Designing a minibinder against phosphoribosylformylglycinamidine cyclo-ligase

The target was phosphoribosylformylglycinamidine cyclo-ligase, an enzyme of purine biosynthesis. The site spanned several of its strands, together with neighbouring loops and helices.

Target sequence: MTTSKPHEENLSPLSYRAAGVDIDAGERLVENIRPYAKRTLRPEVLAGIGGFGALFEISRKFNNPVLVAGTDGVGTKLKLAFESGRHDTVGIDLVAMSVNDILVQGAEPLFFLDYFACGKLDVDTATLVVKGIAAGCEQAGCALIGGETAEMPGMYPEGEYDLAGFAVGAVEKDRIITGTTIKAGDAVLGLASSGAHSNGYSLIRKIIEKNNVDLSADFHGRALIDVIMAPTRIYVKPLLELMRQVPVKGMAHITGGGLLENIPRILPEGVTAVLKKETWEMPPLFAWLQREGNVADNEMHRVFNCGIGMAVVVAPEYIDAAAQLLQSKGEIAWRIGTIREQRADEPRTILE

Starting sequence of the 84-residue binder: SDDEEEIKKAARKDVKILFKLPLLLDVLIIIFANTDPDDDDTKVVIELLKNERKNVYKFIRKIYEFVMKKEGGNDPQKLYFVEY

Backbone model:
Amino acid sequence: MTTSKPHEENLSPLSYRAAGVDIDAGERLVENIRPYAKRTLRPEVLAGIGGFGALFEISRKFNNPVLVAGTDGVGTKLKLAFESGRHDTVGIDLVAMSVNDILVQGAEPLFFLDYFACGKLDVDTATLVVKGIAAGCEQAGCALIGGETAEMPGMYPEGEYDLAGFAVGAVEKDRIITGTTIKAGDAVLGLASSGAHSNGYSLIRKIIEKNNVDLSADFHGRALIDVIMAPTRIYVKPLLELMRQVPVKGMAHITGGGLLENIPRILPEGVTAVLKKETWEMPPLFAWLQREGNVADNEMHRVFNCGIGMAVVVAPEYIDAAAQLLQSKGEIAWRIGTIREQRADEPRTILE
Amino acid sequence: SDDEEEIKKAARKDVKILFKLPLLLDVLIIIFANTDPDDDDTKVVIELLKNERKNVYKFIRKIYEFVMKKEGGNDPQKLYFVEY
């Protein structure tokens, strides 16, 4: 973890006057987030060399590593964070959207850097956001080793900010998961999502607006806004453990485009994934969104994950072992489909 | 003019995108520093990336000042960057 300071090293008279410009929002933010970032540190994190910032010693854990990078933001979910004053979980979304994409290639997330941009820095709000980022990093087991805050007056409305994250992971070259061994007869396991994750929020917001929804209303024992703002689930630790014990042939992070657009990305030519809607019930949030938005069933599955946040492909003899292991690690996982030979002109993923 | 307004819109969007570039450069610096730290070519690349990082901030400041100066006659406000 590096700290940011004004960089005048030999500052006897000038630093005295610069120290008189002592506390500003940026320096208070760094002080506030330091203990949260410290919780994410790993032994591989080294002090900077010659002012480079953070360093990570990859060779401590890997013999022949391939680096895998992921970058993303949170998207229009942030608009609901602004409107509701809920800033403490979107940082988890930020981390999840990058680290889950790294994970599906078989890589372990190693470190994360964040970007926070605003027009005027609200230190309390930014602290909550970065606390969430650190919590996401802790869940993923990666180190929050740096970041940047940019205060750009006039570029953002007051009370608004933007987020970006950059995650780097590593995988041994001979353990990269590419999906090339997926074949007919293999099983598709679905892992439950925690909600809409970070996709579909433009539609969610339109539904809320159209129906004048009271976000404080009870929704199955919770405030509706808490259900809508539930952070994207981070699948890293359970799936890394699964990969150590079971031959995993492929993994798909279910993001924009849903099951139908994300699962084909991991399939080799010549196969189709056939998914069965009857293997799960649409969770209450998505059923509610469908009713209140009068959303066609096929559009629901194109916009939202509809309860499945991650898909995992294993040979059929590993179905029970994989599901049991994932259950023991706090995931809900079950068979949602089967891989078969692709028929002529058939899509590579079918949801029936 | 209409052309000037479209240029300002594009510049504002470009500033927001460009502010993410220092993050990428930081990641590249970390990667190269941990790949082959004793290699002379690696050391040169790291110094080039550090210099480009500084140049990117200078470039962003110039575009920001252009956009803010053109949007109603206000004096450009000072950009503030905090690293941690």
């Amino acid at each position: 973890m590096t700290t940011s300071k004004p960089h005048e090293e030999n500052l006897s008279p000038l630093s005295y006057r610069a120290a008189g410009v002592d506390i500003d929002a940026g320096e208070r933010l760094v002080e506030n987030i330091r203990p949260y970032a410290k919780r994410t540190l790993r032994p591989e994190v080294l002090a900077g060399i010659g002012g480079f910032g953070a360093l990570f010693e990859i060779s401590r854990k890997f013999n022949n590593p391939v680096l895998v990078a992921g970058t993303d933001g949170v998207g229009t979910k942030l608009k609901l964070a602004f409107e509701s004053g809920r800033h403490d979980t979107v940082g988890i979304d930020l981390v999840a959207m990058s680290v889950n994409d790294i994970l599906v290639q078989g890589a372990e997330p190693l470190f994360f850097l964040d970007y926070f941009a605003c027009g005027k820095l609200d230190v309390d709000t930014a602290t909550l956001v970065v606390k969430g980022i650190a919590a996401g990093c802790e869940q993923a087991g990666c180190a929050l080793i740096g970041g940047e805050t940019a205060e750009m007056p006039g570029m953002y409305p007051e009370g608004e900010y933007d987020l970006a994250g950059f995650a780097v992971g590593a995988v041994e070259k001979d353990r990269i998961i590419t999906g090339t061994t997926i074949k007919a007869g293999d099983a598709v396991l679905g892992l439950a999502s925690s909600g809409a994750h970070s996709n579909g929020y433009s539609l969610i917001r339109k539904i809320i607006e159209k129906n004048n929804v009271d976000l404080s209303a009870d929704f199955h024992g919770r405030a509706l806004i808490d259900v809508i703002m539930a952070p994207t689930r981070i699948y890293v630790k359970p799936l890394l453990e699964l990969m150590r014990q079971v031959p995993v042939k492929g993994m798909a992070h279910i993001t924009g485009g849903g099951l139908l657009e994300n699962i084909p990305r991991i399939l080799p030519e010549g196969v189709t994934a056939v998914l069965k809607k009857e293997t799960w019930e649409m969770p209450p949030l998505f059923a509610w969104l469908q009713r209140e938005g009068n959303v066609a069933d096929n559009e629901m599955h194109r916009v939202f994950n509809c309860g499945i946040g991650m898909a995992v492909v294993v040979a059929p003899e590993y179905i029970d072992a994989a599901a049991q292991l994932l259950q023991s690690k706090g995931e809900i996982a079950w068979r949602i489909g089967t891989i078969r030979e692709q028929r002529a002109d058939e899509p590579r993923t079918i949801l029936e | 003019s209409d052309d000037e307004e479209e240029i300002k819109k594009a510049a504002r969007k470009d500033v927001k995108i460009l502010f993410k570039l220092p993050l990428l450069l930081d990641v590249l610096i970390i990667i190269f520093a941990n790949t082959d730290p004793d290699d002379d070519d690696t050391k040169v690349v790291i110094e080039l990336l550090k210099n480009e990082r500084k140049n990117v901030y200078k470039f962003i400041r110039k575009i920001y000042e252009f956009v803010m100066k053109k949007e109603g006659g206000n004096d450009p406000q000072k950009l503030y960057f905090v690293e941690y």

All structures, and all effects of mutations on binding, were computed rather than measured. Each variant was made from, and compared with, the best design so far, called the reference.

Phe81Gly was predicted to impair binding. It removed an aromatic side chain from the binder's strand and left glycine, which generally favors strands poorly. Neither version could be placed reliably on the target, so no particular contact could be blamed.

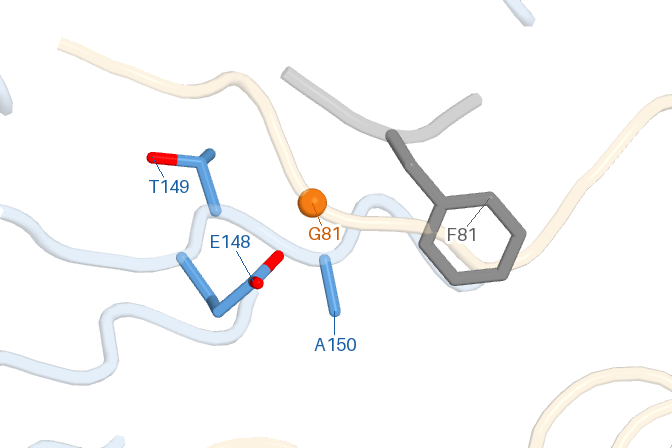
Phe81Gly is shown near target Glu148, Thr149 and Ala150, with the old side chain gray, the new residue orange and the target blue. These views use one predicted model apiece and draw its polar contacts as dashes; the text counts only contacts that most of the models share.

Asn34Arg decreased predicted affinity. A small amide on the binder's first helix became a long, positive side chain, but the binding geometry remained uncertain and offered no explanation.

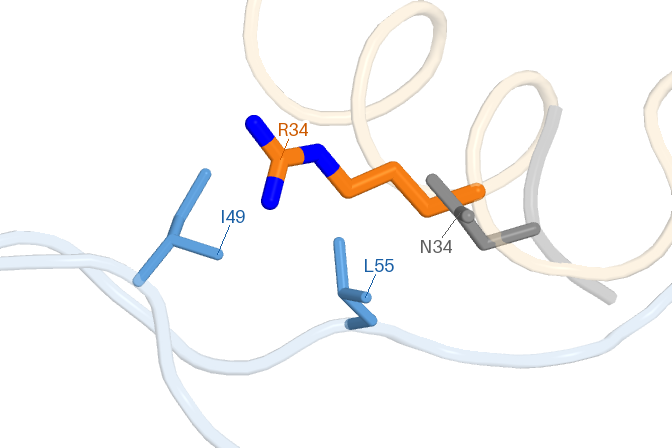
Asn34Arg is shown near target Ile49 and Leu55, with the old binder superimposed on the new pose.

Asn34Asp was also predicted to bind more weakly, again without a dependable pose. Since neither charge helped, the binder kept its neutral asparagine.

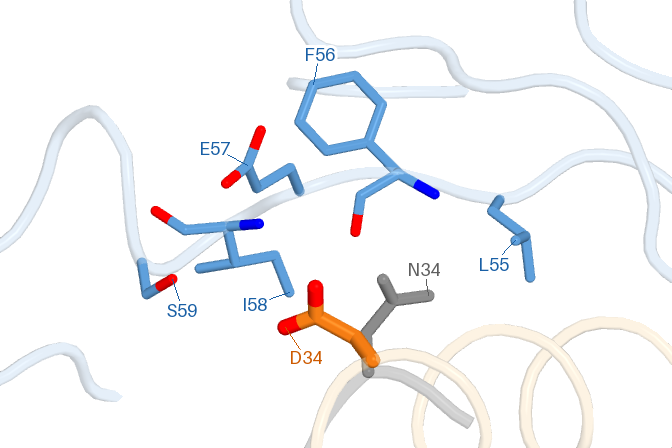
Asn34Asp is shown beside target residues Leu55 to Ser59.

Leu79Asp lowered predicted affinity. Aspartate is less suited to a strand than leucine, which may have mattered, but there were no trustworthy contacts to examine.

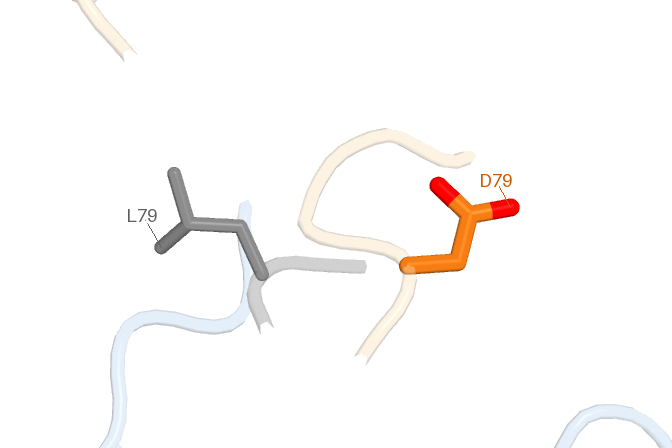
Leu79Asp is shown with the binders overlaid and no target residue close enough to draw.

Val82Ile left predicted affinity about the same. The slightly larger strand residue packed against target Gly26 and Thr149 and made a backbone hydrogen bond with the latter. Despite these definable contacts, the starting design remained the reference.

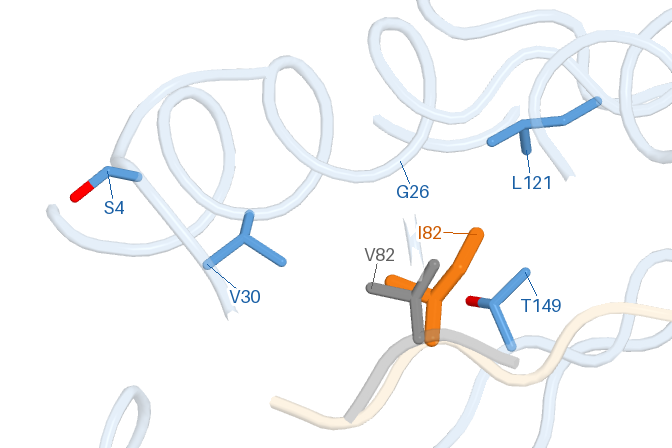
Val82Ile is shown with target residues including Gly26, Val30 and Thr149.

Val82Arg increased predicted affinity and became the reference. Where the valine design had no settled placement, Arg82 lay against target Leu29, Val30 and Gly147 and formed a salt bridge with Asp114. It also hydrogen-bonded to Thr149 and the backbones of Gly147 and Glu148. Its reach and charged tip probably supplied what valine and isoleucine could not.

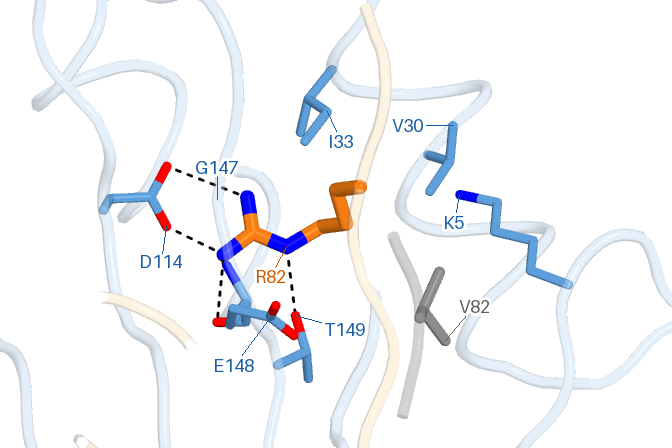
Val82Arg is shown, with the binders overlaid, near target Val30, Asp114, Gly147, Glu148 and Thr149.

Phe19Met was predicted to bind more tightly and was carried forward. This first-helix position exchanged packing on target Met152 for packing on Tyr115. Binder Lys8, Arg12 and Val15 gained contacts with target Gly154, Tyr156 and Met152, respectively, while binder Lys16, Lys20 and Asp26 gave up some packing. A flexible methionine may have let the helix settle better than the rigid ring did.

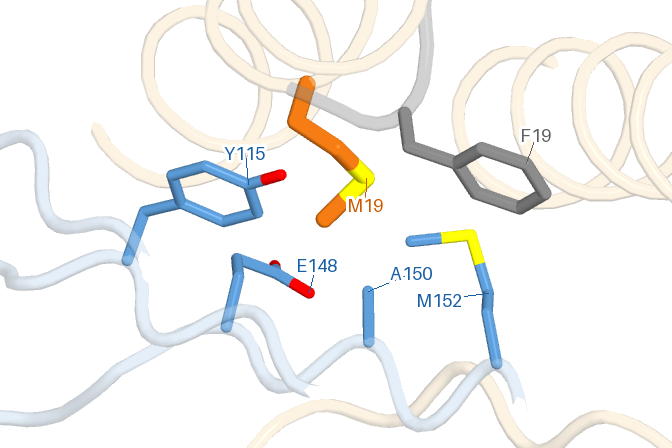
Phe19Met is shown among target Tyr115, Glu148, Ala150 and Met152.

Tyr80Lys was predicted to weaken binding. The tyrosine had packed on target Thr149 and Glu151, hydrogen-bonding to Glu151 and pairing its backbone with Thr149. Lysine kept the Glu151 packing, but its backbone paired with Glu151 instead, and the pose shifted. A positive charge near glutamate apparently could not replace the ring and hydroxyl.

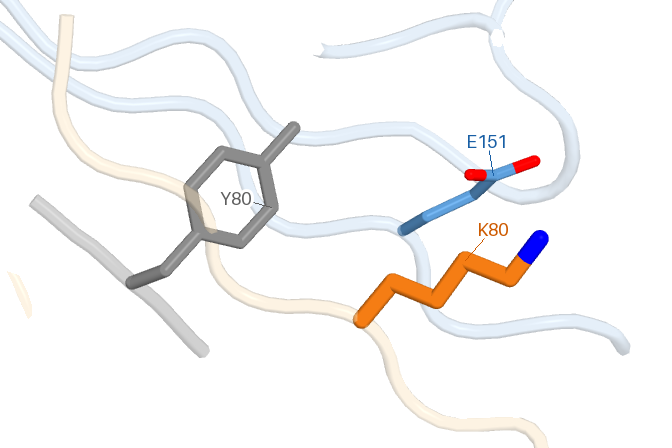
Tyr80Lys is shown beside target Glu151, with the old binder superimposed on the new pose.

Asp14Glu + Lys16Phe + Pro22Val raised predicted affinity, giving a new reference. Position 14 had no stable target contact in either form. Phe16 gave up the lysine's salt bridge to target Asp162 but packed on both Asp162 and Ala164. Val22 touched target Glu148 as proline had, and binder Leu23 gained packing on target Asp114 and Ala164. Added nonpolar contact or removal of a proline from the helix could have helped, but the mutations were not tested separately.

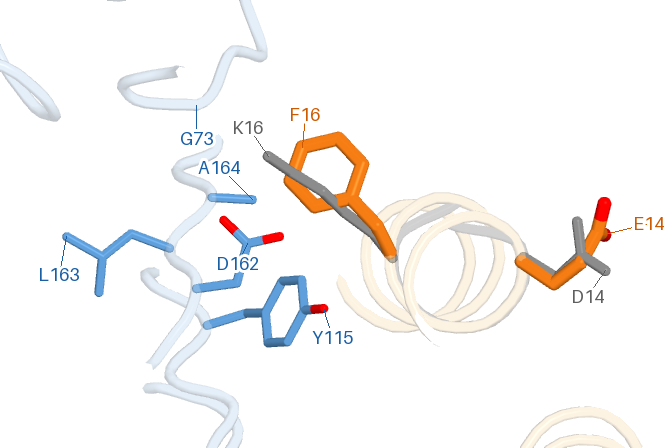
Lys16Phe and Asp14Glu are shown with target residues including Tyr115, Asp162 and Ala164.

Pro37Ala made little difference to predicted binding and was not kept. Neither side chain at this binder loop position engaged the target consistently.

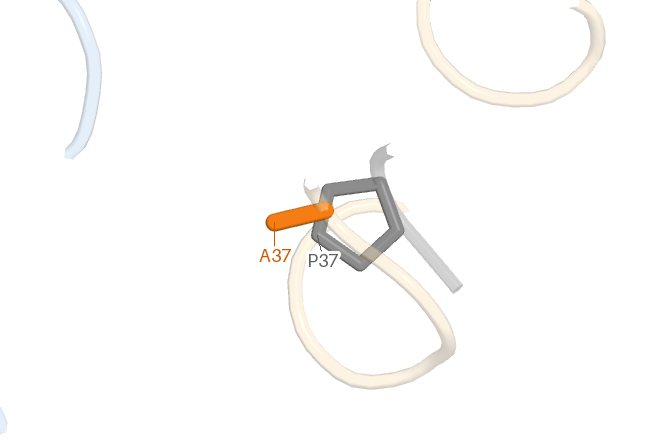
Pro37Ala is shown with no target residue near enough to draw.

Asp26Asn + Tyr80Met + Glu83Met was predicted to impair binding. Asn26 removed a negative charge near target Glu148 and packed on Leu113 instead of Phe52. Met80 lost the tyrosine's side-chain hydrogen bond to target Glu151 and lay against Pro6, Val21 and Ile23. Met83 exchanged a hydrogen bond to the target Gly51 backbone for packing on Glu148. The binder moved, and its Arg53 lost a salt bridge to target Glu148. Any relief of charge repulsion was apparently outweighed.

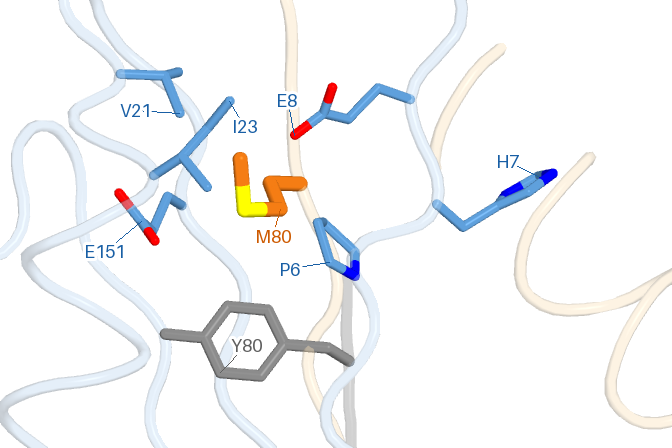
Tyr80Met is shown, with the binders overlaid, near target Pro6, Val21, Ile23 and Glu151.

Ala33Leu preserved predicted affinity and was not adopted. Leucine packed on target Leu55, which alanine had only grazed, but binder Lys78 lost its salt bridge to target Asp24. The two effects may have cancelled.

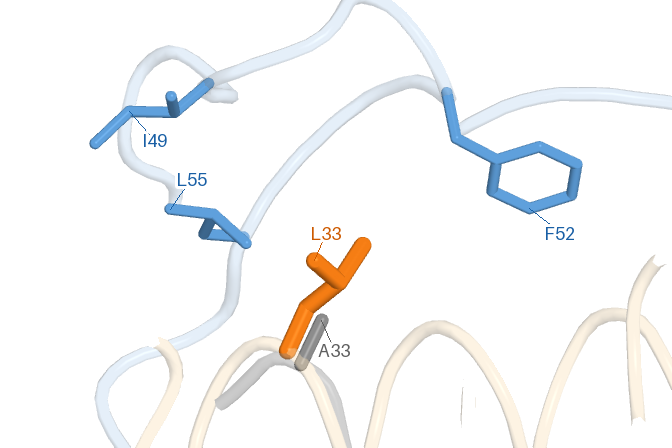
Ala33Leu is shown near target Ile49, Phe52 and Leu55.

Arg12Tyr + Lys20Thr + Asp75Leu was predicted to bind far more weakly. Tyr12 retained the arginine's contacts with target Met155 and Tyr156. The shorter Thr20, however, merely brushed target Ala164, on which lysine had packed, and Leu75 lost the aspartate's contact with Pro153. Binder Met19 also left target Glu148, and binder Tyr80 lost its hydrogen bond to target Glu151. These losses may have added up, though no single mutation could be held responsible.

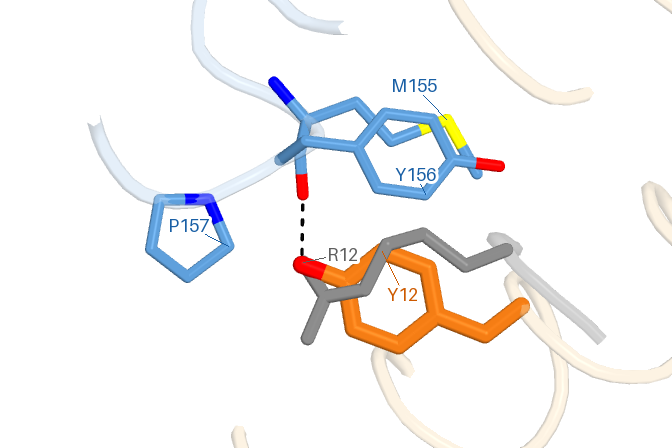
Arg12Tyr is shown beside target Met155, Tyr156 and Pro157.

With Leu23Phe, predicted affinity decreased. Leucine had nestled among target Leu113, Asp114, Tyr115, Glu148, Ala164, Gly165 and Phe166, all in strands. Phenylalanine lost Glu148, Ala164 and Gly165 as the binder repositioned, suggesting that the ring fitted this surface poorly despite being hydrophobic.

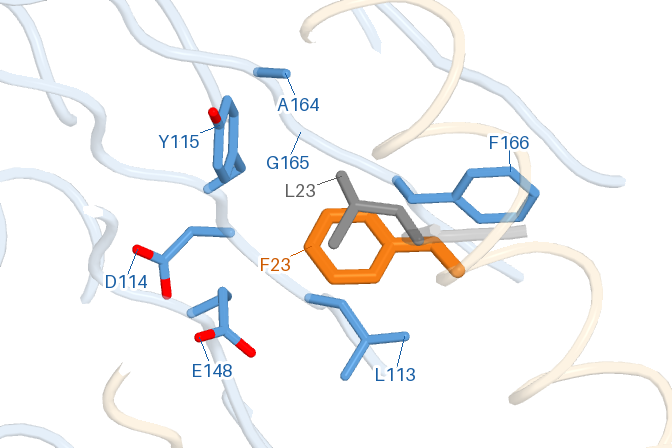
Leu23Phe is shown among target residues including Leu113, Tyr115, Glu148 and Phe166.

Leu24Tyr + Lys78Ala + Glu83Met also reduced predicted affinity. Tyr24 still packed on target Phe166, but Ala78 lacked the lysine's salt bridge to Asp24 and its backbone pairing with Glu151. Met83 lost the glutamate's hold on target Gly51 and found no lasting partner. Weaker anchoring at both ends of the binder's strand was a plausible cause.

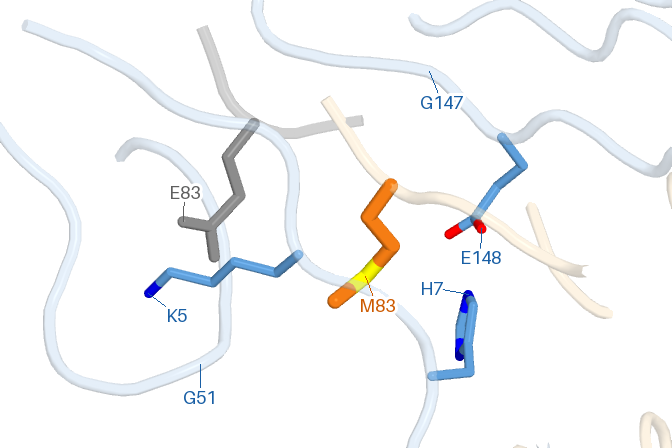
Glu83Met is shown, with the binders overlaid, near target Gly51, Gly147 and Glu148.

Pro76Leu was predicted to bind about as tightly as the reference, which was retained. Both loop residues only skimmed target Glu151 and Pro153, so the larger side chain seemed to add little.

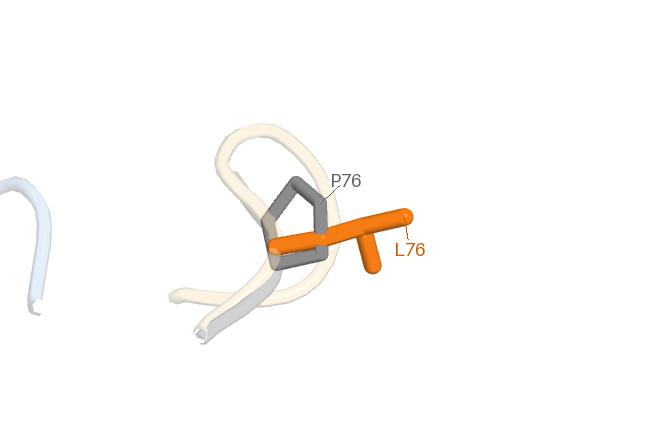
Pro76Leu is shown with no target residue within drawing range.

Ile29Pro left predicted binding essentially unchanged and was not carried forward. The isoleucine's packing on target Phe52 disappeared and the pose shifted. Binder Met19 gained contacts with target Ala117, Leu163 and Ala164, perhaps offsetting packing lost by binder Lys8, Arg12 and Phe16. Proline usually disrupts a helix, so this tolerance deserved caution.

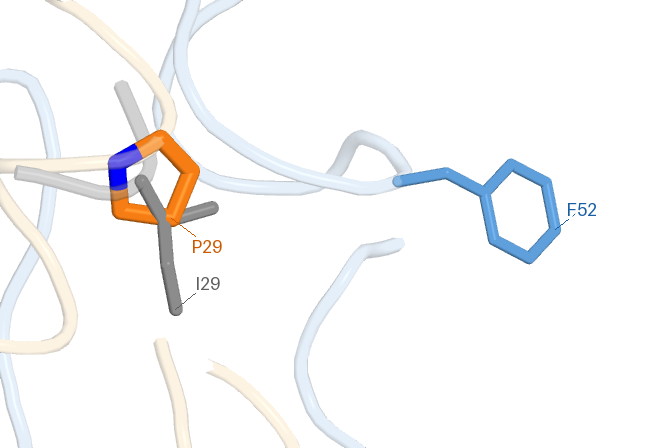
Ile29Pro is shown beside target Phe52.

The best design overall carried Asp14Glu + Lys16Phe + Phe19Met + Pro22Val + Val82Arg. It was predicted to bind far more tightly than the start, and its interface was modelled with confidence.

Final sequence: SDDEEEIKKAARKEVFILMKLVLLLDVLIIIFANTDPDDDDTKVVIELLKNERKNVYKFIRKIYEFVMKKEGGNDPQKLYFREY

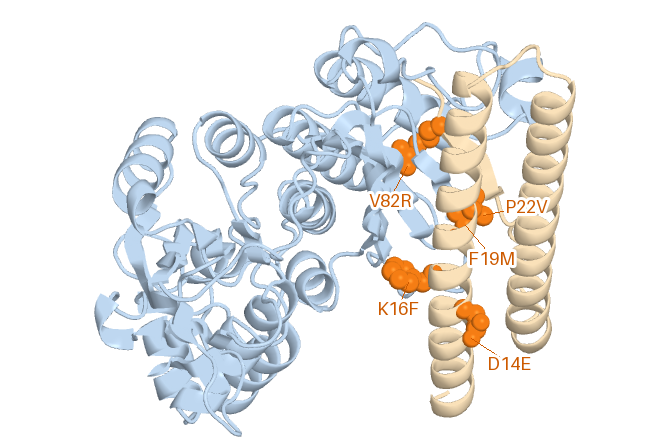
The final complex is shown with the target pale blue, the binder pale orange and the side chains that differ from the start as orange spheres.

The predictions favored a binder that paired a strand with the target segment from Gly147 to Glu151. On that strand, position 82 did best with a long, positive arginine reaching target Asp114, and position 80 with a tyrosine that both packed and hydrogen-bonded. Binder Lys78 and Glu83 added polar anchors, although they were changed only alongside other residues.

On the first helix, the predictions favored hydrophobic side chains of suitable shape against the target's strands: flexible methionine at 19 and leucine at 23, each preferred to phenylalanine. Glu14, Phe16 and Val22 were supported only as a group. The models argued against lysine at 80 and, strongly, against Arg12Tyr + Lys20Thr + Asp75Leu. In the poorly placed starting design, they also disfavored glycine at 81, aspartate at 79 and either charge at 34. Extra hydrophobic bulk at 33 or 76 brought no predicted benefit.